User: Which surface of the target does this binder cover? The target is an anti-sigma factor antagonist from Actinomycetota, and the binder is a 77-residue minibinder.

Target sequence: MSGAEATEFSVETIGSAHGAPVLAVHGQADLHTAPELRAAITNAIDGGAKGMVVDLSEATFIDSMTLGVLLGAVKRLRPTGGKVGIVCVDPHIRRIFEITLLDRVFSIHTDRAGALAVADGSA

Starting binder: SIEEAIRRLAKAAKKLYELIMRDDADDDELAEAIQEVLDLANEAFGDSDDDDEDKREKNIDYVIEKVDKYLDEIENQ

Structure prediction before any mutation:
């Protein structure tokens, strides 16, 4: 049976003109979709982003490849002091950040306002 | 043993953090190091996944705290 609509991956970039952009991730983020997420991150950074928010509120799954791509963003932003804020409300996904200790690398928040406060203030 | 599992996990987490600090580590290398941490964490917690939810959560918290303190030690160099 078709489950494509329930798990269809997408990334939407929001608010990239003057502040930290929000990359809203929907569906299953894994090795098959990592290139699309990487492209969205690269476009934001090439567009002048000094920090960013990745919103995982609508993501149904993430894996180590997705986390690797997000760390690539952290590494790209580090020279200018930029931060990557994560919006994460699903405790199962948040636990992945906790177990890998990546919550020391990313700022984890339950809403976009908190994440943006960190991402906008890190320059 | 849980102590050995913590040591392995701390070593893997240290390797991941070292890769994060290197300019030459790419996304694939980072993903591989992350997967090793996740595999070792699952080995440490998954095998103790019994009916006692409080004990499992305390084991997870304990392991995270020990690894976190180890990484703080590295950063203070």
């Amino acid at each position: 049976m078709s489950g494509a609509e329930a798990t269809e991956f997408s990334v939407e970039t929001i608010g990239s003109a003057h502040g930290a952009p929000v990359l809203a991730v929907h569906g299953q983020a894994d090795l098959h979709t990592a290139p699309e997420l990487r492209a969205a991150i690269t476009n934001a950074i090439d567009g002048g982003a000094k920090g960013m928010v990745v919103d995982l509120s609508e993501a149904t799954f993430i894996d180590s490849m997705t986390l690797g791509v997000l760390l690539g963003a952290v590494k790209r932003l580090r020279p200018t002091g930029g931060k990557v804020g994560i919006v994460c409300v699903d405790p199962h996904i948040r636990r992945i950040f906790e177990i890998t200790l990546l919550d020391r690398v990313f700022s984890i928040h339950t809403d976009r306002a908190g994440a943006l406060a960190v991402a906008d203030g890190s320059a | 043993s849980i102590e050995e599992a913590i040591r392995r996990l701390a070593k893997a987490a240290k390797k991941l953090y070292e890769l994060i600090m290197r300019d030459d580590a790419d996304d694939d290398e980072l993903a591989e190091a992350i997967q090793e941490v996740l595999d070792l964490a699952n080995e440490a917690f998954g095998d103790s996944d019994d009916d006692d939810e409080d004990k499992r959560e305390k084991n997870i918290d304990y392991v995270i705290e020990k690894v976190d303190k180890y990484l703080d030690e590295i950063e203070n160099q």

Expert: It covers a mostly helical surface, centred on target residues S64 to R78 and R95 to V105, where hydrophobic side chains lie among polar and charged ones. Every structure and binding change discussed here is a computational prediction rather than a measurement.

User: What happens if the binder takes A31Q and D68Y together?

Expert: The pair is predicted to be tolerated, without a gain. Q31 keeps alanine's contact with target M65 and adds a hydrogen bond to target S64. Y68 trades aspartate's salt bridge to target R104 for packing and for hydrogen bonds to target D103 and the L101 backbone. Gains and losses may cancel, and the starting design remains the running best.

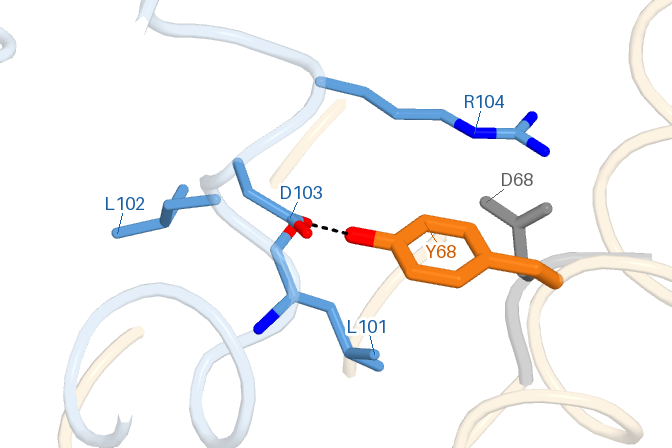
D68Y beside target L101, L102, D103 and R104, with the old side chain gray, the new one orange and target residues blue. Dashes in these pictures mark polar contacts in a single prediction; a bond that most other predictions lack is treated as absent in the text.

User: What about E75W?

Expert: The predicted effect is neutral, so the swap is not kept. Binder E75 forms a salt bridge with target R104, whereas tryptophan finds no lasting partner. Elsewhere, binder L16 gains contact with target L102 and binder L71 loses target L101.

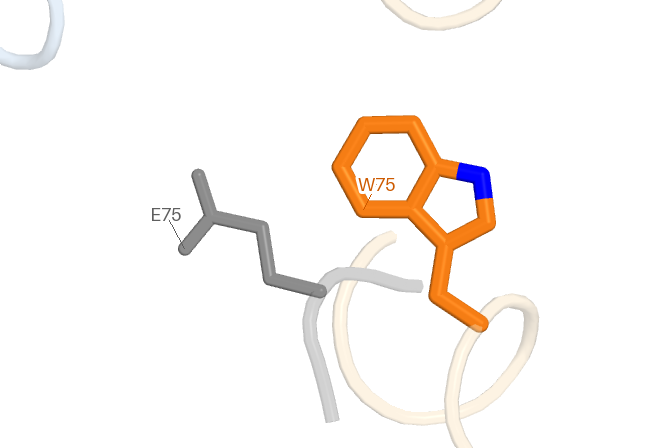
E75W, with the old binder laid onto the new pose and no target residue close enough to draw.

User: And L16Q, in the first helix?

Expert: This swap is predicted to improve binding. Leucine only grazes target L71, T100 and L102, while glutamine hydrogen bonds to the backbone of target T100. Satisfying that backbone group plausibly outweighs the contacts binder Y17 loses, including its hydrogen bond to the target L101 backbone. The running best now carries Q16.

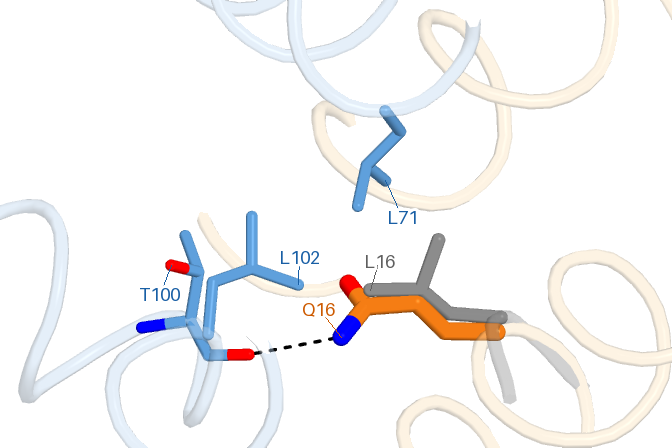
L16Q with target L71, T100 and L102.

User: How does I34W fare in the second helix?

Expert: It is predicted to destabilize the complex severely. Binder I34 nestles against target S64, L67, L71, T100 and L102. Tryptophan reaches target I96 and hydrogen bonds to T100, but loses target L71, and binder I20 loses its backbone hydrogen bond to target K75. The ring is probably too bulky for a site that isoleucine already fits.

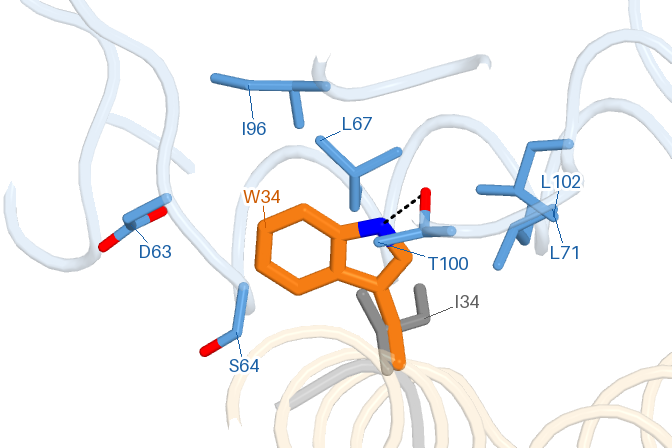
I34W among target D63, S64, L67, L71, I96, T100 and L102.

User: What do D23Q and V37A do together?

Expert: Their predicted effect is strongly negative. In the binder's loop, Q23 turns a faint contact with target K75 into a backbone hydrogen bond. A37 rests against target T100, where valine only skims I99 and T100. However, binder I20 loses its backbone hydrogen bonds to target K75 and R78. That may be the cost, though neither swap can be blamed alone.

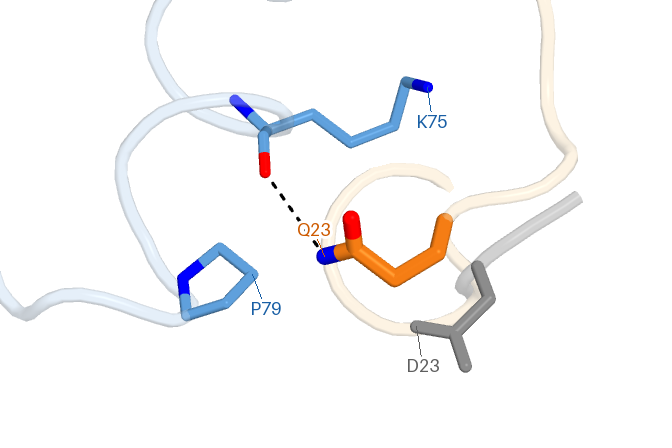
D23Q near target K75 and P79.

User: What about reversing a charge in the third helix with E57R?

Expert: That is predicted to impair binding. Binder E57 forms a salt bridge with target R95, while arginine makes no stable contact and probably repels that residue. The bridge between binder E75 and target R104 also disappears.

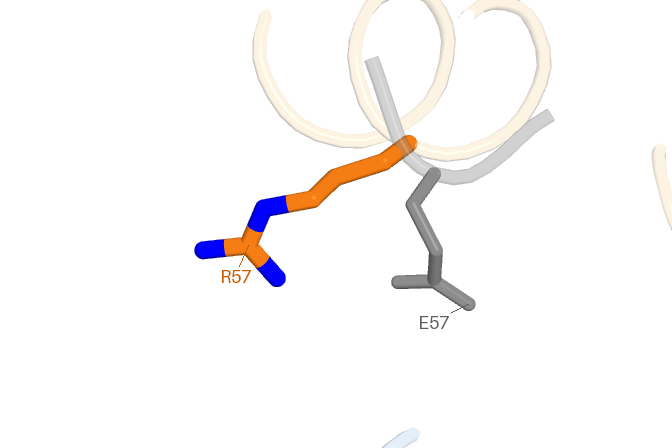
E57R, with the old binder overlaid on the new pose and no target residue near enough to show.

User: Suppose D23K is combined with I64V?

Expert: The combination is predicted to be damaging. K23, like the aspartate, hardly meets target K75. In the third helix, I64 sits against target I99, but the shorter valine only brushes E98, I99 and L101. Looser packing or a positive charge near target K75 could each contribute.

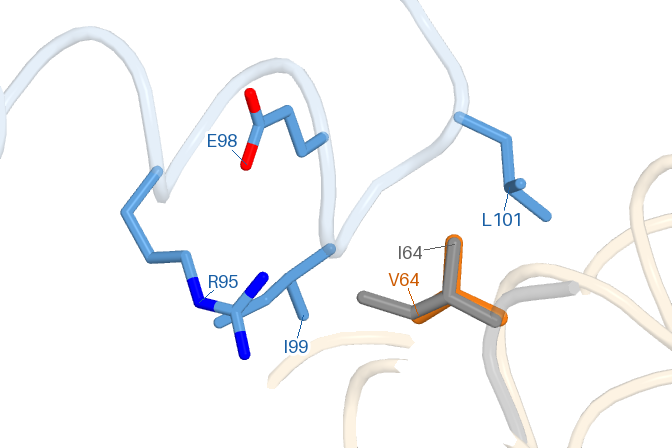
I64V with target R95, E98, I99 and L101.

User: And a larger residue there, I64F?

Expert: Phenylalanine is predicted to destabilize the complex. It contacts target L101 instead of I99, while binder D61 loses its salt bridge to target R95 and binder D68 its backbone hydrogen bond with target R104. Accommodating the ring may shift this helix.

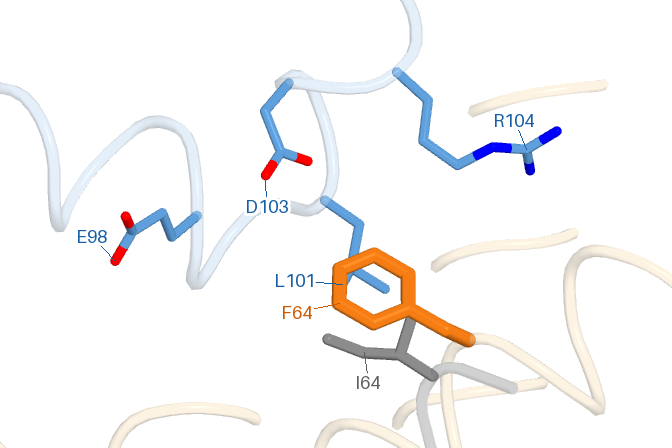
I64F beside target E98, L101, D103 and R104, with the old binder laid onto the new pose.

User: What comes of I20L with L38A?

Expert: The predicted effect is negative. L20 keeps isoleucine's contact with target L71 and adds packing against K75 and V105, though its backbone hydrogen bond to K75 is gone. Binder L38 leans on target T100, which alanine scarcely reaches. This design alone cannot separate the swaps, and the running best still carries only L16Q.

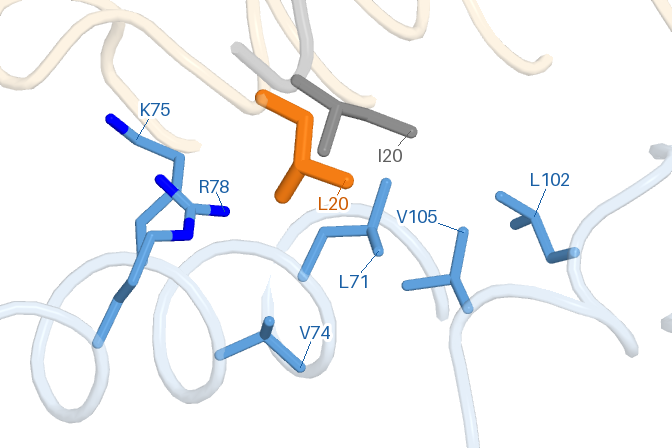
I20L in the paired design, with target L71, V74, K75, R78, L102 and V105.

User: What does I20L do by itself?

Expert: Alone, it is predicted to stabilize the complex, and it joins Q16 in the running best. Leucine extends the packing from target L71 to K75 and V105 while preserving the backbone hydrogen bonds to target K75 and R78. Its shape seems to suit this patch better. The comparison also points to L38A as the liability in the previous design, probably through lost packing against target T100.

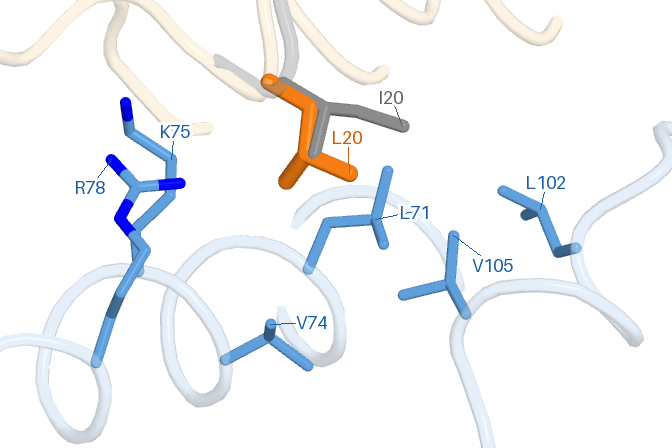
I20L alone, with target L71, V74, K75, R78, L102 and V105.

User: What if that position then takes L20F?

Expert: Predicted binding stays about the same. Phenylalanine retains leucine's contacts and also reaches target V74. There appears to be room for a ring, but the extra contact brings no clear benefit, so L20 stays.

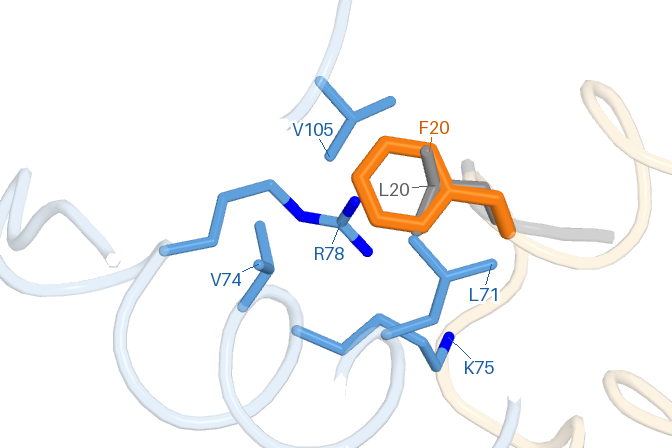
L20F against target L71, V74, K75, R78 and V105.

User: How about A31G?

Expert: Glycine is predicted to be tolerated, leaving the running best unchanged. The methyl group of binder A31 lies against target M65, while glycine has only glancing contact with S64, M65 and G68. That methyl apparently contributes little.

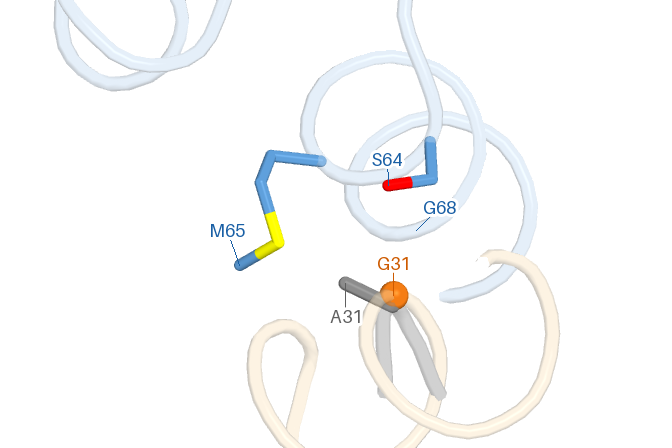
A31G near target S64, M65 and G68.

User: What happens with V37I and I64L?

Expert: Together they are predicted to be advantageous, and both enter the running best. I37 skims target I99 and T100 as valine does, and L64 sits against target I99 as isoleucine does. The contacts do not explain the gain, and neither swap can take sole credit.

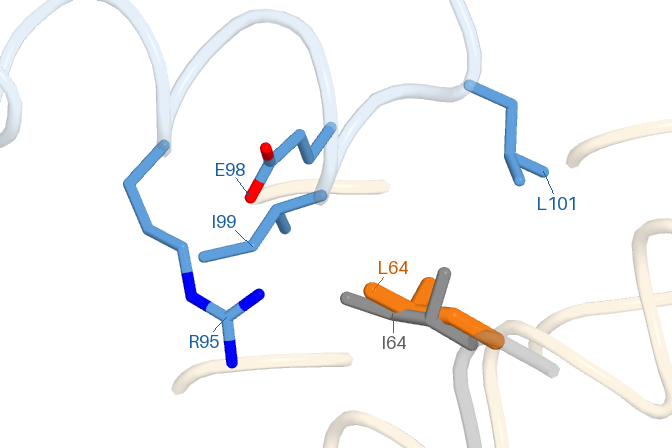
I64L with target R95, E98, I99 and L101.

User: What does removing a charge with D61N do?

Expert: It makes little predicted difference, so D61 stays. The salt bridge to target R95 becomes a hydrogen bond, suggesting that a neutral polar partner is enough at this position.

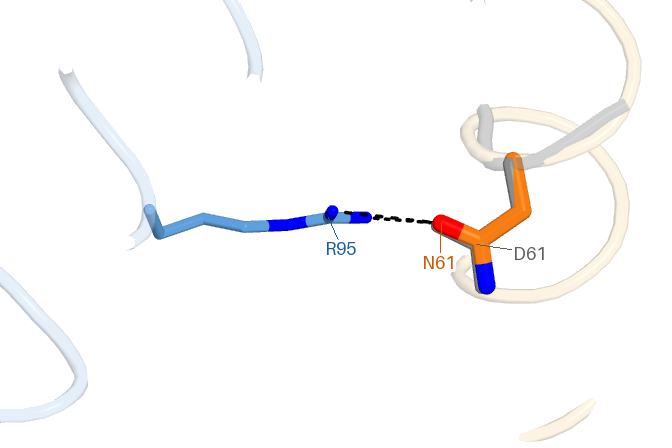
D61N beside target R95.

User: And L20P together with I34D?

Expert: This design is predicted to impair binding greatly. It cannot be placed reliably on the target, so its contacts are unknown. In the running best, L20 and I34 both cover the hydrophobic patch around target L71. Proline could distort the first helix and aspartate could bury a charge, but their shares cannot be separated.

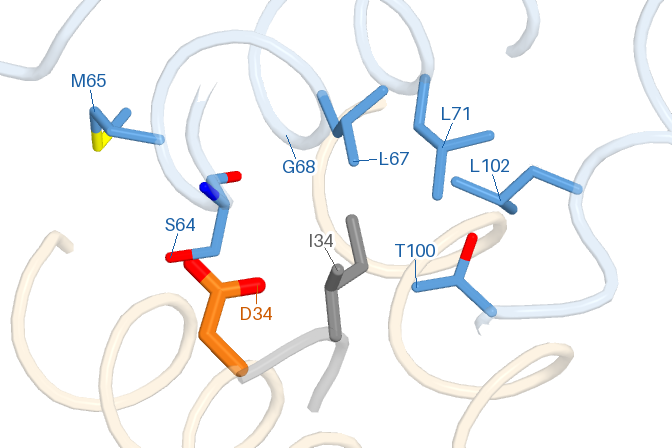
I34D laid onto the earlier design's pose, with target S64, M65, L67, G68, L71, T100 and L102.

User: What about D28E?

Expert: The predicted effect is neutral, and D28 is retained. The longer glutamate settles against target M65, which aspartate hardly reaches. As with binder position 31, contact with this methionine seems to matter little.

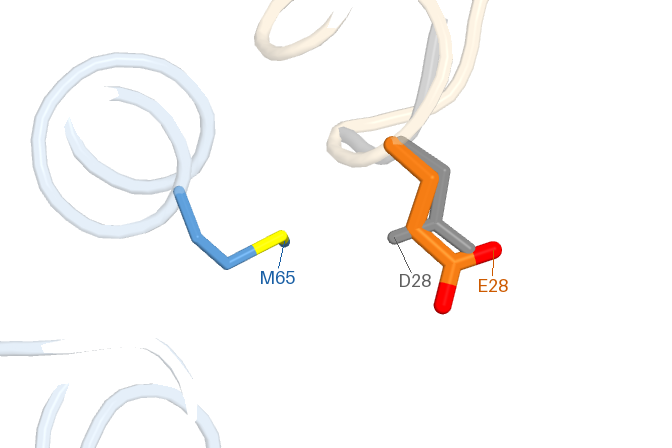
D28E next to target M65.

User: How does L71V in the binder's third helix fare?

Expert: It is predicted to be highly damaging. Binder L71 lies against both target L101 and R104, whereas valine keeps only R104. The shorter side chain probably leaves L101 less covered, and valine also suits helices less well. The L101 contact alone may not explain so large a drop, since earlier designs lose it with little predicted effect.

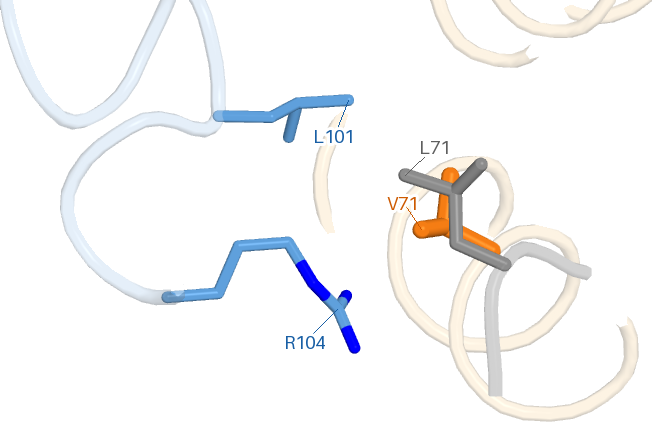
Binder L71V with target L101 and R104.

User: What does A31G do on the current running best?

Expert: Again it is predicted to be tolerated without a gain, and A31 stays. Glycine gives up alanine's firm contact with target M65, which binder D28 now meets. Binder L20 also loses its backbone hydrogen bond to target K75, at no evident net cost.

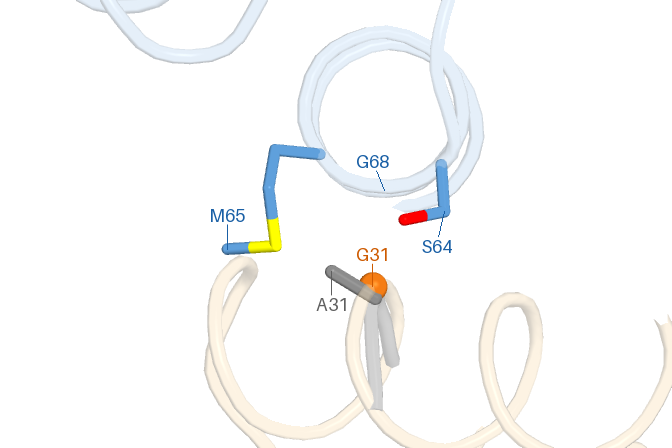
A31G with target S64, M65 and G68.

User: And E75L?

Expert: Leucine is predicted to destabilize the complex. The salt bridge from binder E75 to target R104 gives way to a marginal contact. Yet E75W removes the same bridge from the starting design with no predicted penalty, so the cost may depend on the replacement or on the surrounding design.

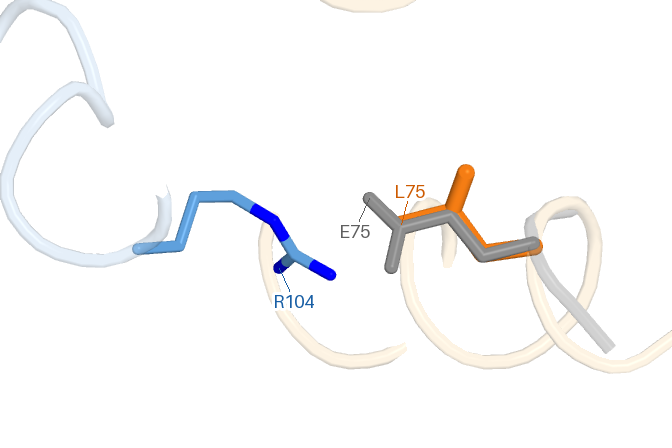
E75L beside target R104.

User: Which design is best overall?

Expert: The one carrying L16Q, I20L, V37I and I64L. It is predicted to bind far better than the start, and its interface is modelled with confidence.

Final binder: SIEEAIRRLAKAAKKQYELLMRDDADDDELAEAIQEILDLANEAFGDSDDDDEDKREKNIDYVLEKVDKYLDEIENQ

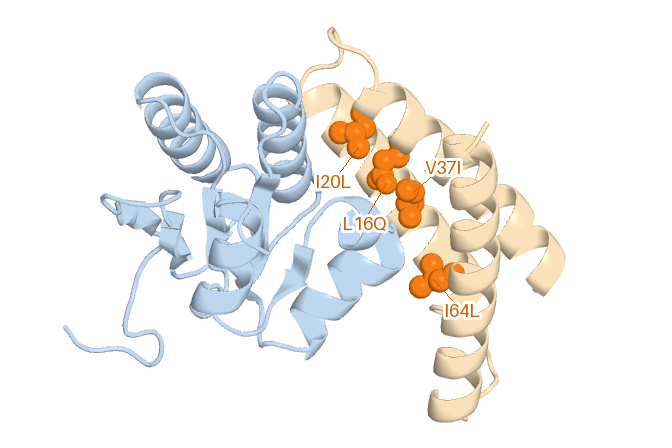
The whole final complex, with the target pale blue, the binder pale orange and side chains that differ from the start as orange spheres.

User: What does this target want from a binder?

Expert: The predictions favor medium-sized aliphatic side chains across the hydrophobic surface. Binder L20, L30 and I34 cover the patch around target L71. Binder L38 meets target T100, binder L64 meets target I99, and binder V67 and L71 cover target L101. Binder I37 and L64 are favored as a pair.

They also favor well-placed polar partners: glutamine at binder position 16 for the target T100 backbone, backbone hydrogen bonds from position 20 to target K75 and R78, and acidic residues facing the target's arginines. Binder E57 and D61 pair with target R95, although asparagine serves at 61, while binder D68, D72 and E75 pair with target R104. Binder positions 28 and 31 are more forgiving.

The predictions argue against large rings at binder positions 34 and 64, although one fits at 20. They also disfavor shortening binder L38 or L71, arginine at 57 and leucine at 75. Proline at 20, aspartate at 34, alanine at 37, valine at 64 and swaps at 23 are suspect, though the evidence against them comes only from paired swaps.